# Designing a minibinder against a Labilithrix Roadblock/LAMTOR2 protein

The target was a Roadblock/LAMTOR2 domain-containing protein from Labilithrix.

Target sequence: MQERRKQRSGSRDEALRLLLESVLRRSEASSIAVVDEYGLVVGGAGDEHELDILGAVAEPAASGPMSEACEQLTNGTDVLSRAVSTAHGTMFLAALGERVPRMHEAARGIERIFAMTG

Starting binder: DEGFLKELRENVQRQLDKAKNEDAEKAIKRFYGKAKFAYLQYQYQRQEILAKSEKMSEEELEEKLEKVEEEFEKEYSELKVEFREEMREAERQ

Folding the sequences together gives this model.
């Protein structure tokens, strides 16, 4: 039971990593992540510290104007974030930067990745 | 970046691998999300102090750095107490 879940998670994790790396390469951003509703980075591409920042601010950034505390963490760099409804709950696709081309296509890719069944 | 946040990420993965129910998973995620935010705020405050350090004596610098560290340690301790209580409640499921 747990072994099968780990195998499914590993395959999903690799698919997510490849997708995010591809999206980041075409973006005007230094990092990109998929973050759950609790701030845990589920997958990411870019600097590890920036992924931690994205984990902390993805939900606030998608929900409206960020608090001063959240804006301090990004130190003036723009955050792009949108909610993505998945089979595993609401996730956030977030990037530290100014532009993510075709962000809606990336979101659909994430939805498909989390729909993968065992 | 090899320090606190790396250990926090590794700990959350180990705890999630052993979590026995959904309430435990939520408690683990809440704790680590809040702890990460608190640590990042602490690091930001520390960098603000260091950026102004040339306008301070060594004693003033040490006092300001110690104060923000103590504030983080207090917050982190409170988060650990909250986490233990949530995990105790999850065990009753």
């Amino acid at each position: 039971m747990q072994e099968r879940r780990k195998q499914r998670s590993g395959s999903r994790d690799e698919a997510l990593r490849l997708l995010l790396e591809s999206v980041l390469r075409r973006s005007e951003a230094s990092s990109i992540a998929v973050v759950d509703e609790y701030g845990l980075v589920v997958g990411g591409a870019g600097d590890e510290h920036e992924l931690d920042i994205l984990g902390a601010v993805a939900e606030p950034a998608a929900s409206g104007p960020m608090s001063e505390a959240c804006e301090q963490l990004t130190n003036g760099t723009d955050v792009l974030s949108r909610a993505v409804s998945t089979a595993h709950g609401t996730m956030f696709l977030a990037a530290l930067g100014e532009r993510v081309p075709r962000m809606h296509e990336a979101a659909r890719g994430i939805e498909r990745i989390f729909a993968m069944t065992g | 970046d090899e320090g606190f946040l790396k250990e926090l990420r590794e700990n959350v993965q180990r705890q999630l691998d052993k979590a026995k129910n959904e309430d435990a998973e939520k408690a683990i995620k809440r704790f680590y999300g809040k702890a990460k935010f608190a640590y990042l705020q602490y690091q930001y405050q520390r960098q603000e102090i260091l950026a102004k350090s040339e306008k301070m004596s060594e004693e003033e610098l040490e006092e300001k750095l110690e104060k923000v560290e103590e504030e983080f340690e207090k917050e982190y301790s409170e988060l650990k107490v909250e986490f233990r209580e949530e995990m105790r409640e999850a065990e009753r499921q």

All structures and binding effects described here were predicted, and none were measured.

## The binder's first two helices

Round 1 made three substitutions in the binder, Q41L, E75D and E86D, and scored about level with the start, which remained the current lead. Q41 had rested against target A69 and L73 and hydrogen-bonded to Q72, whereas leucine kept only A69. Positions 75 and 86 had no lasting contact with the target.

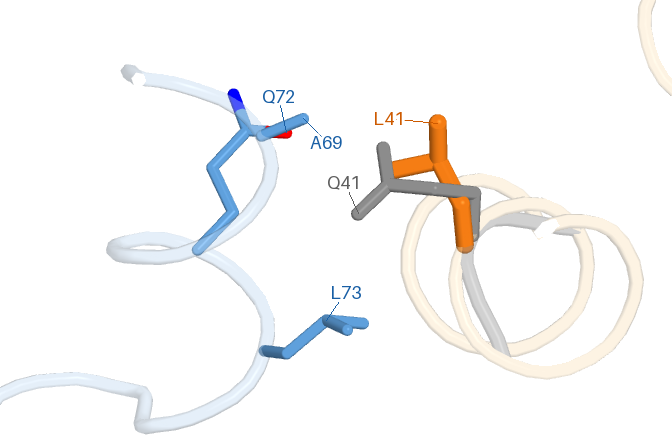
Binder Q41L near target A69, Q72 and L73, with the old side chain gray, the new one orange and target residues blue. The close-ups each come from a single predicted structure, whose polar contacts are dashed; a bond that most other predictions lack is treated as absent in the text.

Round 2 paired R9L with K36R and was computed to be strongly favorable, becoming the current lead. Leucine gave up R9's salt bridges to target E48 and D52. R36 lost lysine's salt bridge to D52 but stayed against that residue, kept the hydrogen bond to the target's G39 backbone and added one to the G55 backbone. Arginine's broad, hydrogen-bonding tip may have suited those exposed backbone groups, although neither substitution was tested alone.

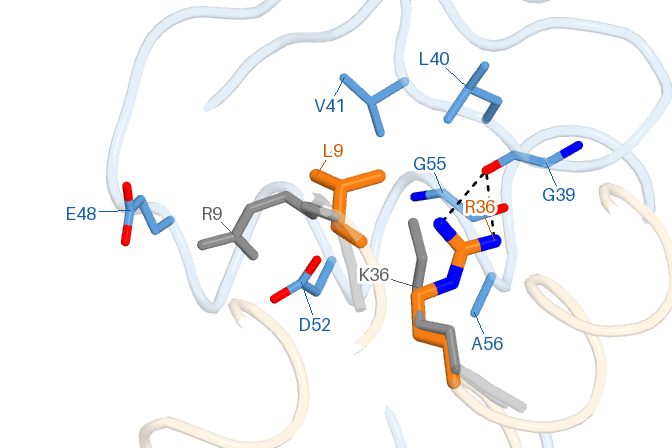
Binder K36R and R9L near target G39, L40, E48, D52 and G55.

In round 3, Y32L with Y76F scored below the current lead. L32 touched target G39 as well as L40, and position 76 stayed clear of the target. Nearby, the binder gained contacts with target E37 and Y38 but lost others, including K29's salt bridge to target D36. This mixed exchange gave no clear reason for the drop.

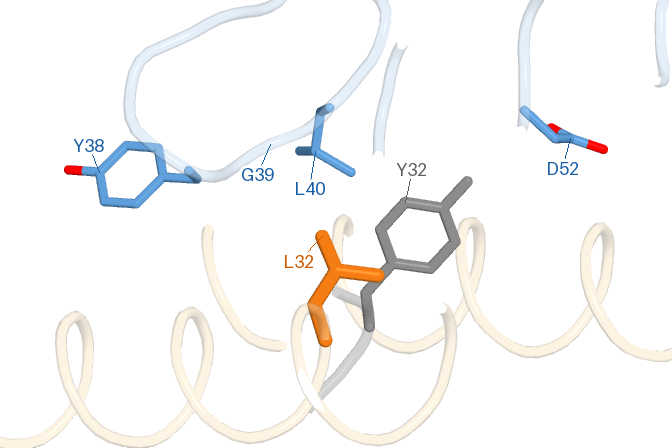
Binder Y32L beside target Y38, G39, L40 and D52.

The round 4 design, with L5H and K26W, was far less likely to bind, by the model, and could not be placed reliably on the target. L5 had lain against target D52, and K26 against target Y38. Tryptophan may have been a poor substitute for a flexible lysine there, but the histidine could also have been responsible.

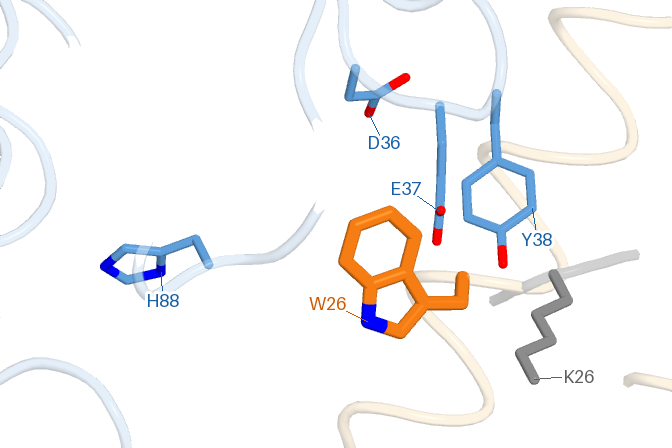
Binder K26W near target D36, E37 and Y38.

Round 5 combined Q41L, L50I and K80Q, scored above the current lead and replaced it. L41 lost glutamine's hydrogen bond to target Q72 but this time held both A69 and L73, natural partners for a nonpolar side chain. Positions 50 and 80 made no persistent target contact. Since Q41L had also appeared in the neutral first round, the gain could not be assigned to it alone.

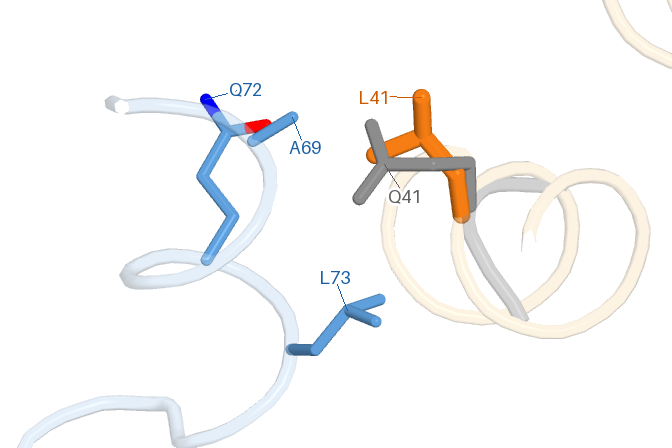
Binder Q41L against target A69, Q72 and L73.

K26D and Y32V, in round 6, were computed to be strongly unfavorable and left the binding geometry uncertain. Both shortened side chains facing one target loop, where K26 had met Y38 and Y32 had met L40. Aspartate also brought negative charge toward the target's D36 and E37, which may have repelled it.

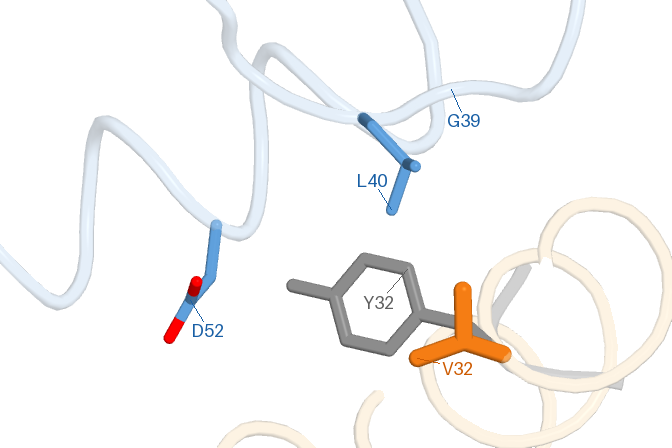
Binder Y32V near target G39, L40 and D52.

Round 7 introduced L9K, R36I and Y44Q. The design was more likely to bind, by the model, and became the current lead. K9 restored salt bridges to target E48 and D52, a good charge match for that acidic helix. I36 gave up arginine's backbone hydrogen bonds and only grazed target L40, while Q44 lay against target Q72 as tyrosine had. Binder F37 regained target A56, lost in round 2, and binder L41 reached Q72, although K29 lost its salt bridge to target D36. Together these changes plausibly seated the second helix better.

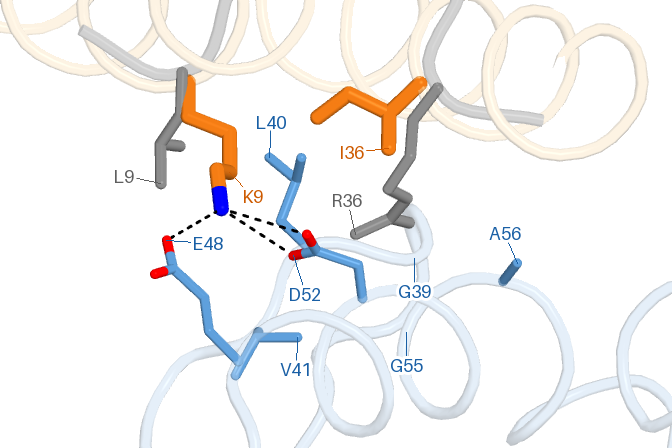
Binder R36I and L9K near target G39, L40, E48, D52 and G55.

## The target's Q72 and Y38

Round 8, with I36V and Q44E, scored far below the current lead. Valine lost isoleucine's faint touch on target L40, and binder K9 no longer nestled against target D52. E44 still met target Q72. Extra negative charge facing an acidic target might have hurt, but these small contact changes hardly explained so large a fall.

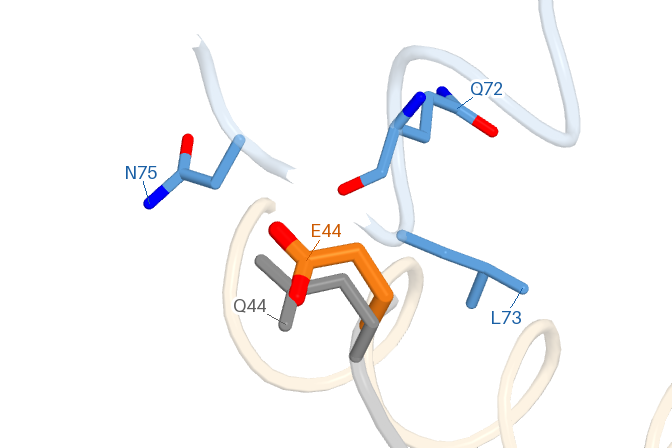
Binder Q44E beside target Q72, L73 and N75.

Q15L, Q44Y and R88A made up round 9 and were computed to be unfavorable. The restored tyrosine touched target Q72, but binder L41 and binder E48 both lost hold of that residue, including a hydrogen bond that E48 had made in the current lead. Positions 15 and 88 formed no stable target contacts.

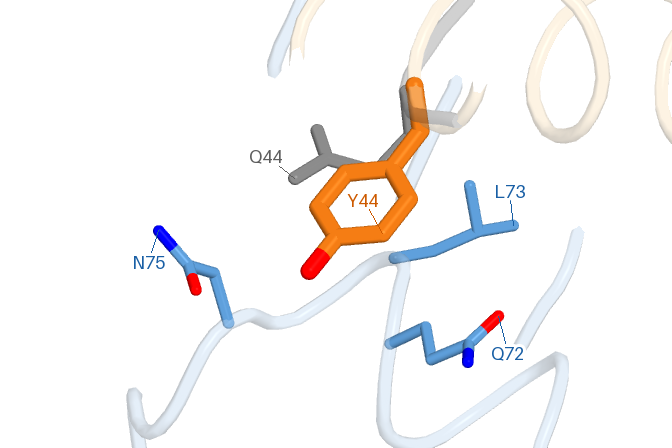
Binder Q44Y near target Q72, L73 and N75.

With K29A, R30L and Q45L, the round 10 design was much less likely to bind, by the model. A29 and L30 still met target Y38, but alanine did not reach target L40 as lysine had. Position 45 only brushed target Q72, before and after. Binder L41 and Q44 also slipped off Q72, and L41 off L73. Removing two long, positive side chains beside an acidic loop may have loosened the wider interface.

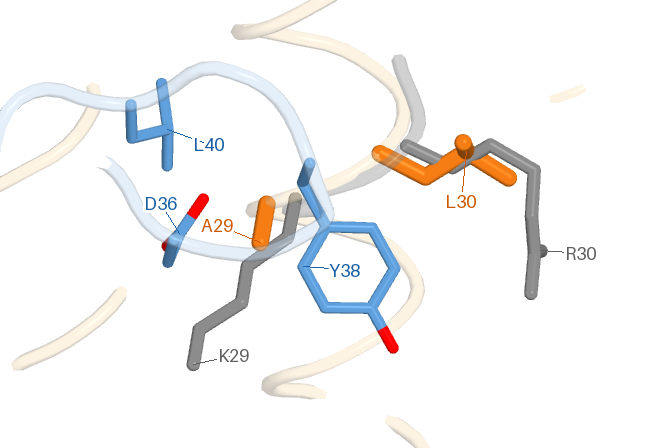
Binder K29A and R30L near target D36, Y38 and L40.

Round 11 tried Q15L and Q44Y with V81A and scored below the current lead. Position 81 did not engage the target, and the pattern matched round 9: Y44 touched target Q72 while binder L41 and E48 let go of it.

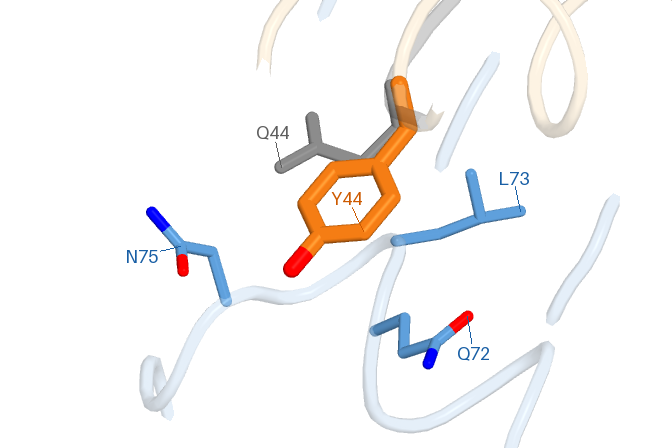
Binder Q44Y with target Q72, L73 and N75.

In round 12, Q44Y with E73Q was computed to be roughly neutral, and the current lead stayed. Binder position 73 had no regular target contact. L41 lost target Q72 and L73, and binder E48 again lost its hydrogen bond to Q72. Tyrosine thus seemed to disturb its neighbors consistently, but not always at a net cost. The two earlier declines may have involved their shared Q15L.

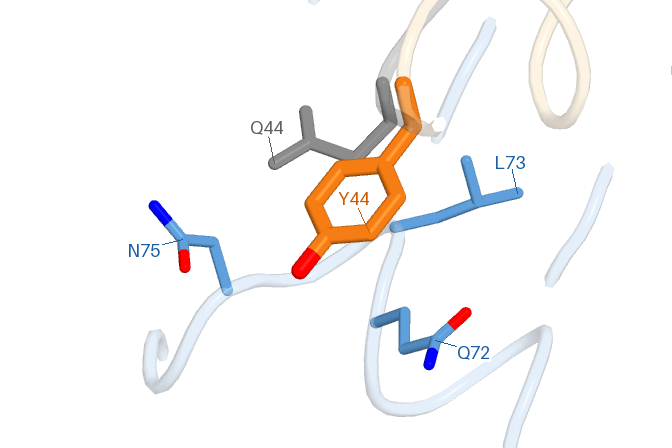
Binder Q44Y alongside target Q72, L73 and N75.

## The patch around target L73 and its borders

Round 13 brought F37L and Q44H, and scored well below the current lead. F37 had spanned target A56, A69, C70 and L73, whereas leucine only skimmed A56 and L73. H44 kept contact with target Q72, though binder L41 and E48 lost theirs. Similar Q72 losses had cost less in the tyrosine rounds, suggesting that much of the damage came from leaving the nonpolar patch unfilled.

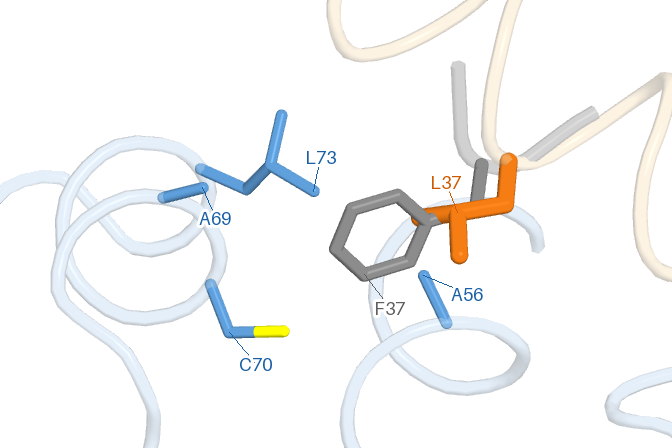
Binder F37L facing target A56, A69, C70 and L73.

Y32I, L41A and E48L were computed to be strongly unfavorable in round 14. Alanine retained just a trace of L41's contact with target L73, and none with A69 or Q72. Leucine at binder position 48 could not replace glutamate's hydrogen bond to Q72. Closer contact between I32 and target L40, and a new hydrogen bond from binder Q44 to the Q72 backbone, apparently did not compensate.

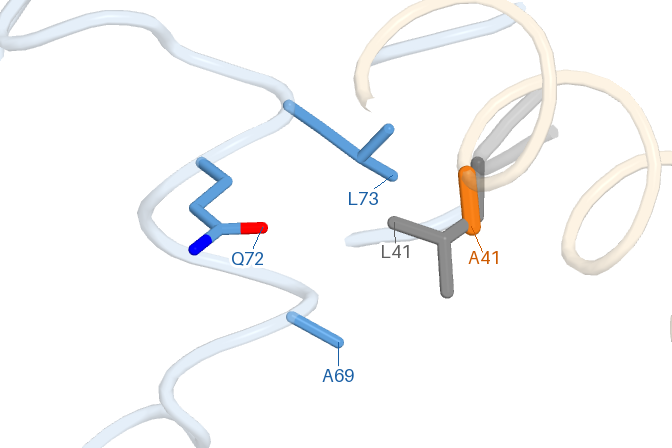
Binder L41A near target A69, Q72 and L73.

The round 15 pair, K9E and L40I, was far less likely to bind, by the model, and yielded no trustworthy complex. Binder L40 had lain against target D52 and L73, and isoleucine changed its shape. Glutamate put a negative charge where K9 had paired with target E48 and D52, making repulsion a likely contributor.

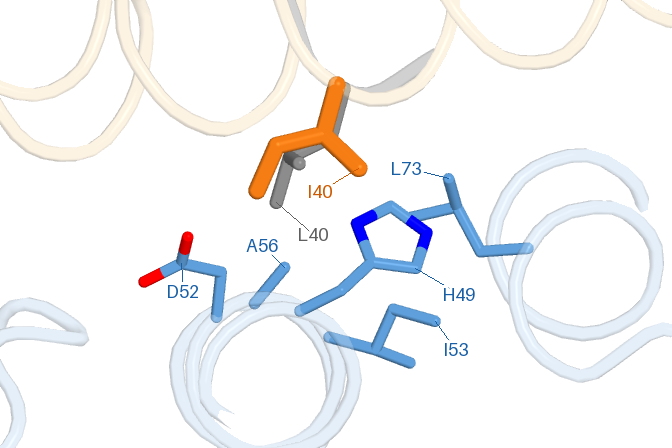
Binder L40I near target H49, D52, I53, A56 and L73.

Round 16 joined R30T, Y32F and L40I, and scored below the current lead. T30 kept little of arginine's contact with target Y38, a possible cause, while F32 grazed target L40 as before. I40 still met target D52 and L73. Isoleucine could therefore be accommodated, which pointed toward K9E in the previous round's steeper fall.

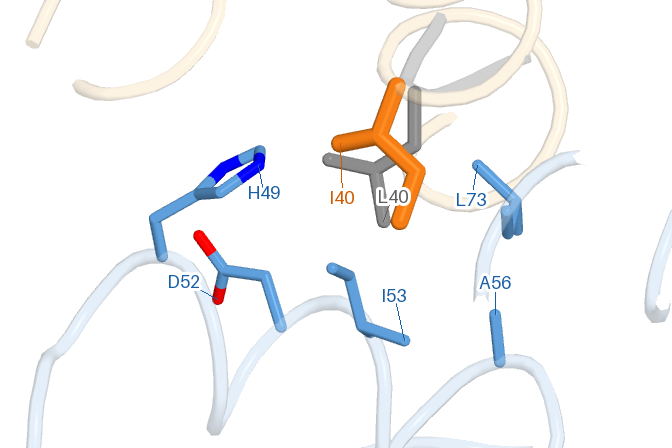
Binder L40I among target H49, D52, I53, A56 and L73.

In round 17, K29H with F37L was computed to be highly unfavorable, with no dependable placement of the binder. Histidine replaced a lysine that had stretched across target Y38 and L40, and leucine again removed the ring from the nonpolar patch. Two separate footholds were probably weakened at once.

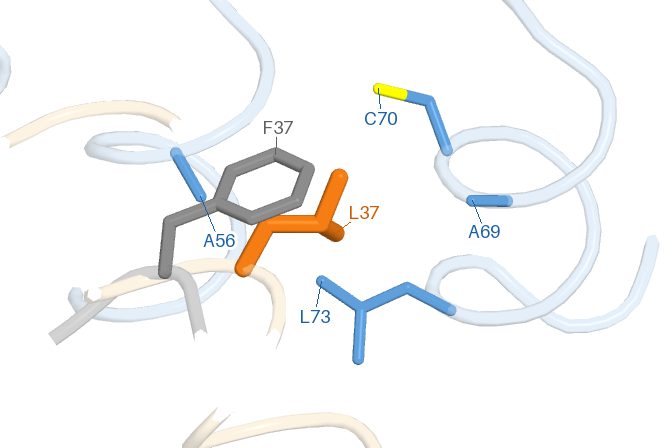
Binder F37L near target A56, A69, C70 and L73.

K9N, K29V and F37Y, in round 18, scored far below the current lead and left the complex poorly defined. Asparagine could not form K9's salt bridges, valine lacked K29's reach along the target loop, and tyrosine added a polar hydroxyl to a ring in nonpolar surroundings. Any of the three could have contributed.

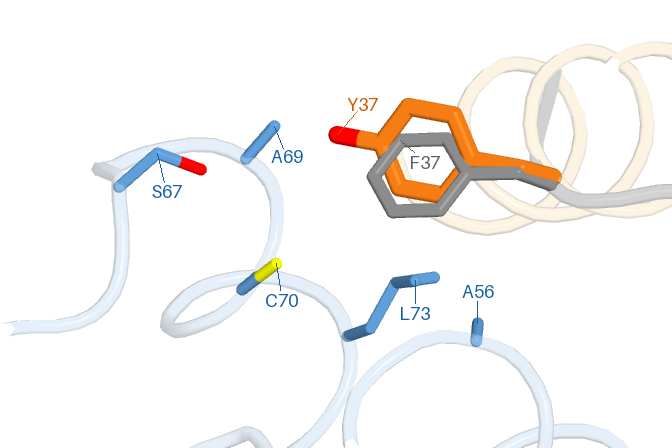
Binder F37Y, overlaid on the earlier design's pose, with target A56, S67, A69, C70 and L73.

Round 19 combined V12F, L40K and E48M, and the design was much less likely to bind, by the model, with no reliable bound arrangement. Phenylalanine added bulk where V12 had just touched target L40. Lysine put a charge next to target L73, perhaps a poor trade even with D52 nearby, and methionine lacked the carboxylate that had hydrogen-bonded to target Q72.

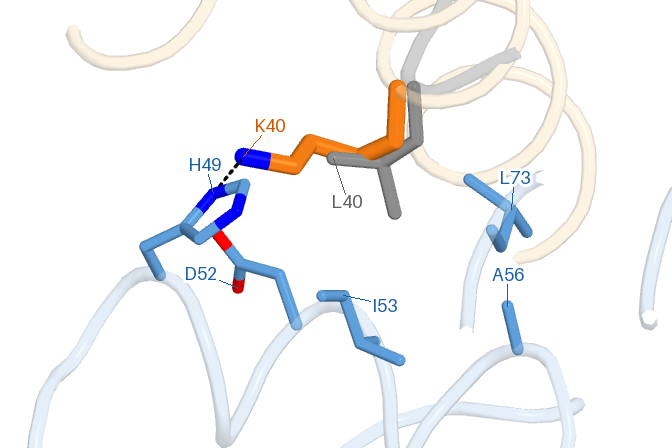
Binder L40K near target H49, D52, I53, A56 and L73.

## The whole interface

The best design came from round 7 and differed from the start by R9K, K36I, Q41L, Y44Q, L50I and K80Q. It was far more likely to bind, by the model, and its interface was predicted with confidence.

Final binder: DEGFLKELKENVQRQLDKAKNEDAEKAIKRFYGKAIFAYLLYQQQRQEIIAKSEKMSEEELEEKLEKVEEEFEKEYSELQVEFREEMREAERQ

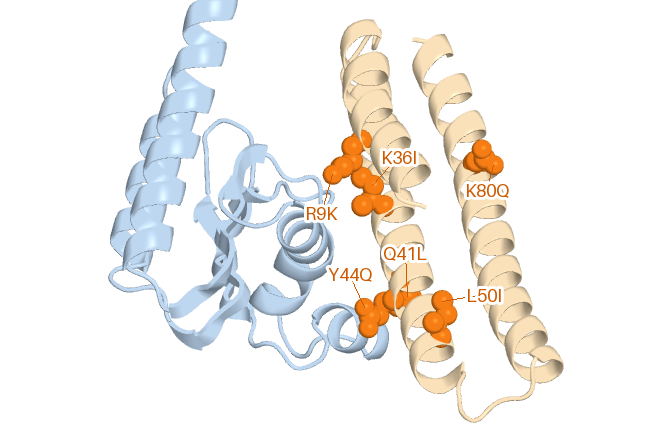
The final complex, with the target pale blue, the binder pale orange and side chains that differ from the start as orange spheres.

Every round changed several residues, so the preferences at single positions remained inferences. The predictions favored a nonpolar core on the binder's second helix: phenylalanine at 37 across target A56, A69, C70 and L73, flanked by leucines at 40 and 41. Beside it, they favored polar partners for target Q72, with glutamine at binder position 44 and a hydrogen-bonding glutamate at 48.

At the edges, the predictions favored long, positive side chains: binder K26, K29 and R30 along target Y38, and K9 opposite target E48 and D52. Leucine at 9 had also served when paired with R36, so those salt bridges were not indispensable. The designs predicted to fare worst included those that shrank or added a hydroxyl to F37, trimmed L41, charged position 40, replaced K26 or K29, or placed an acid at binder position 9 or 44.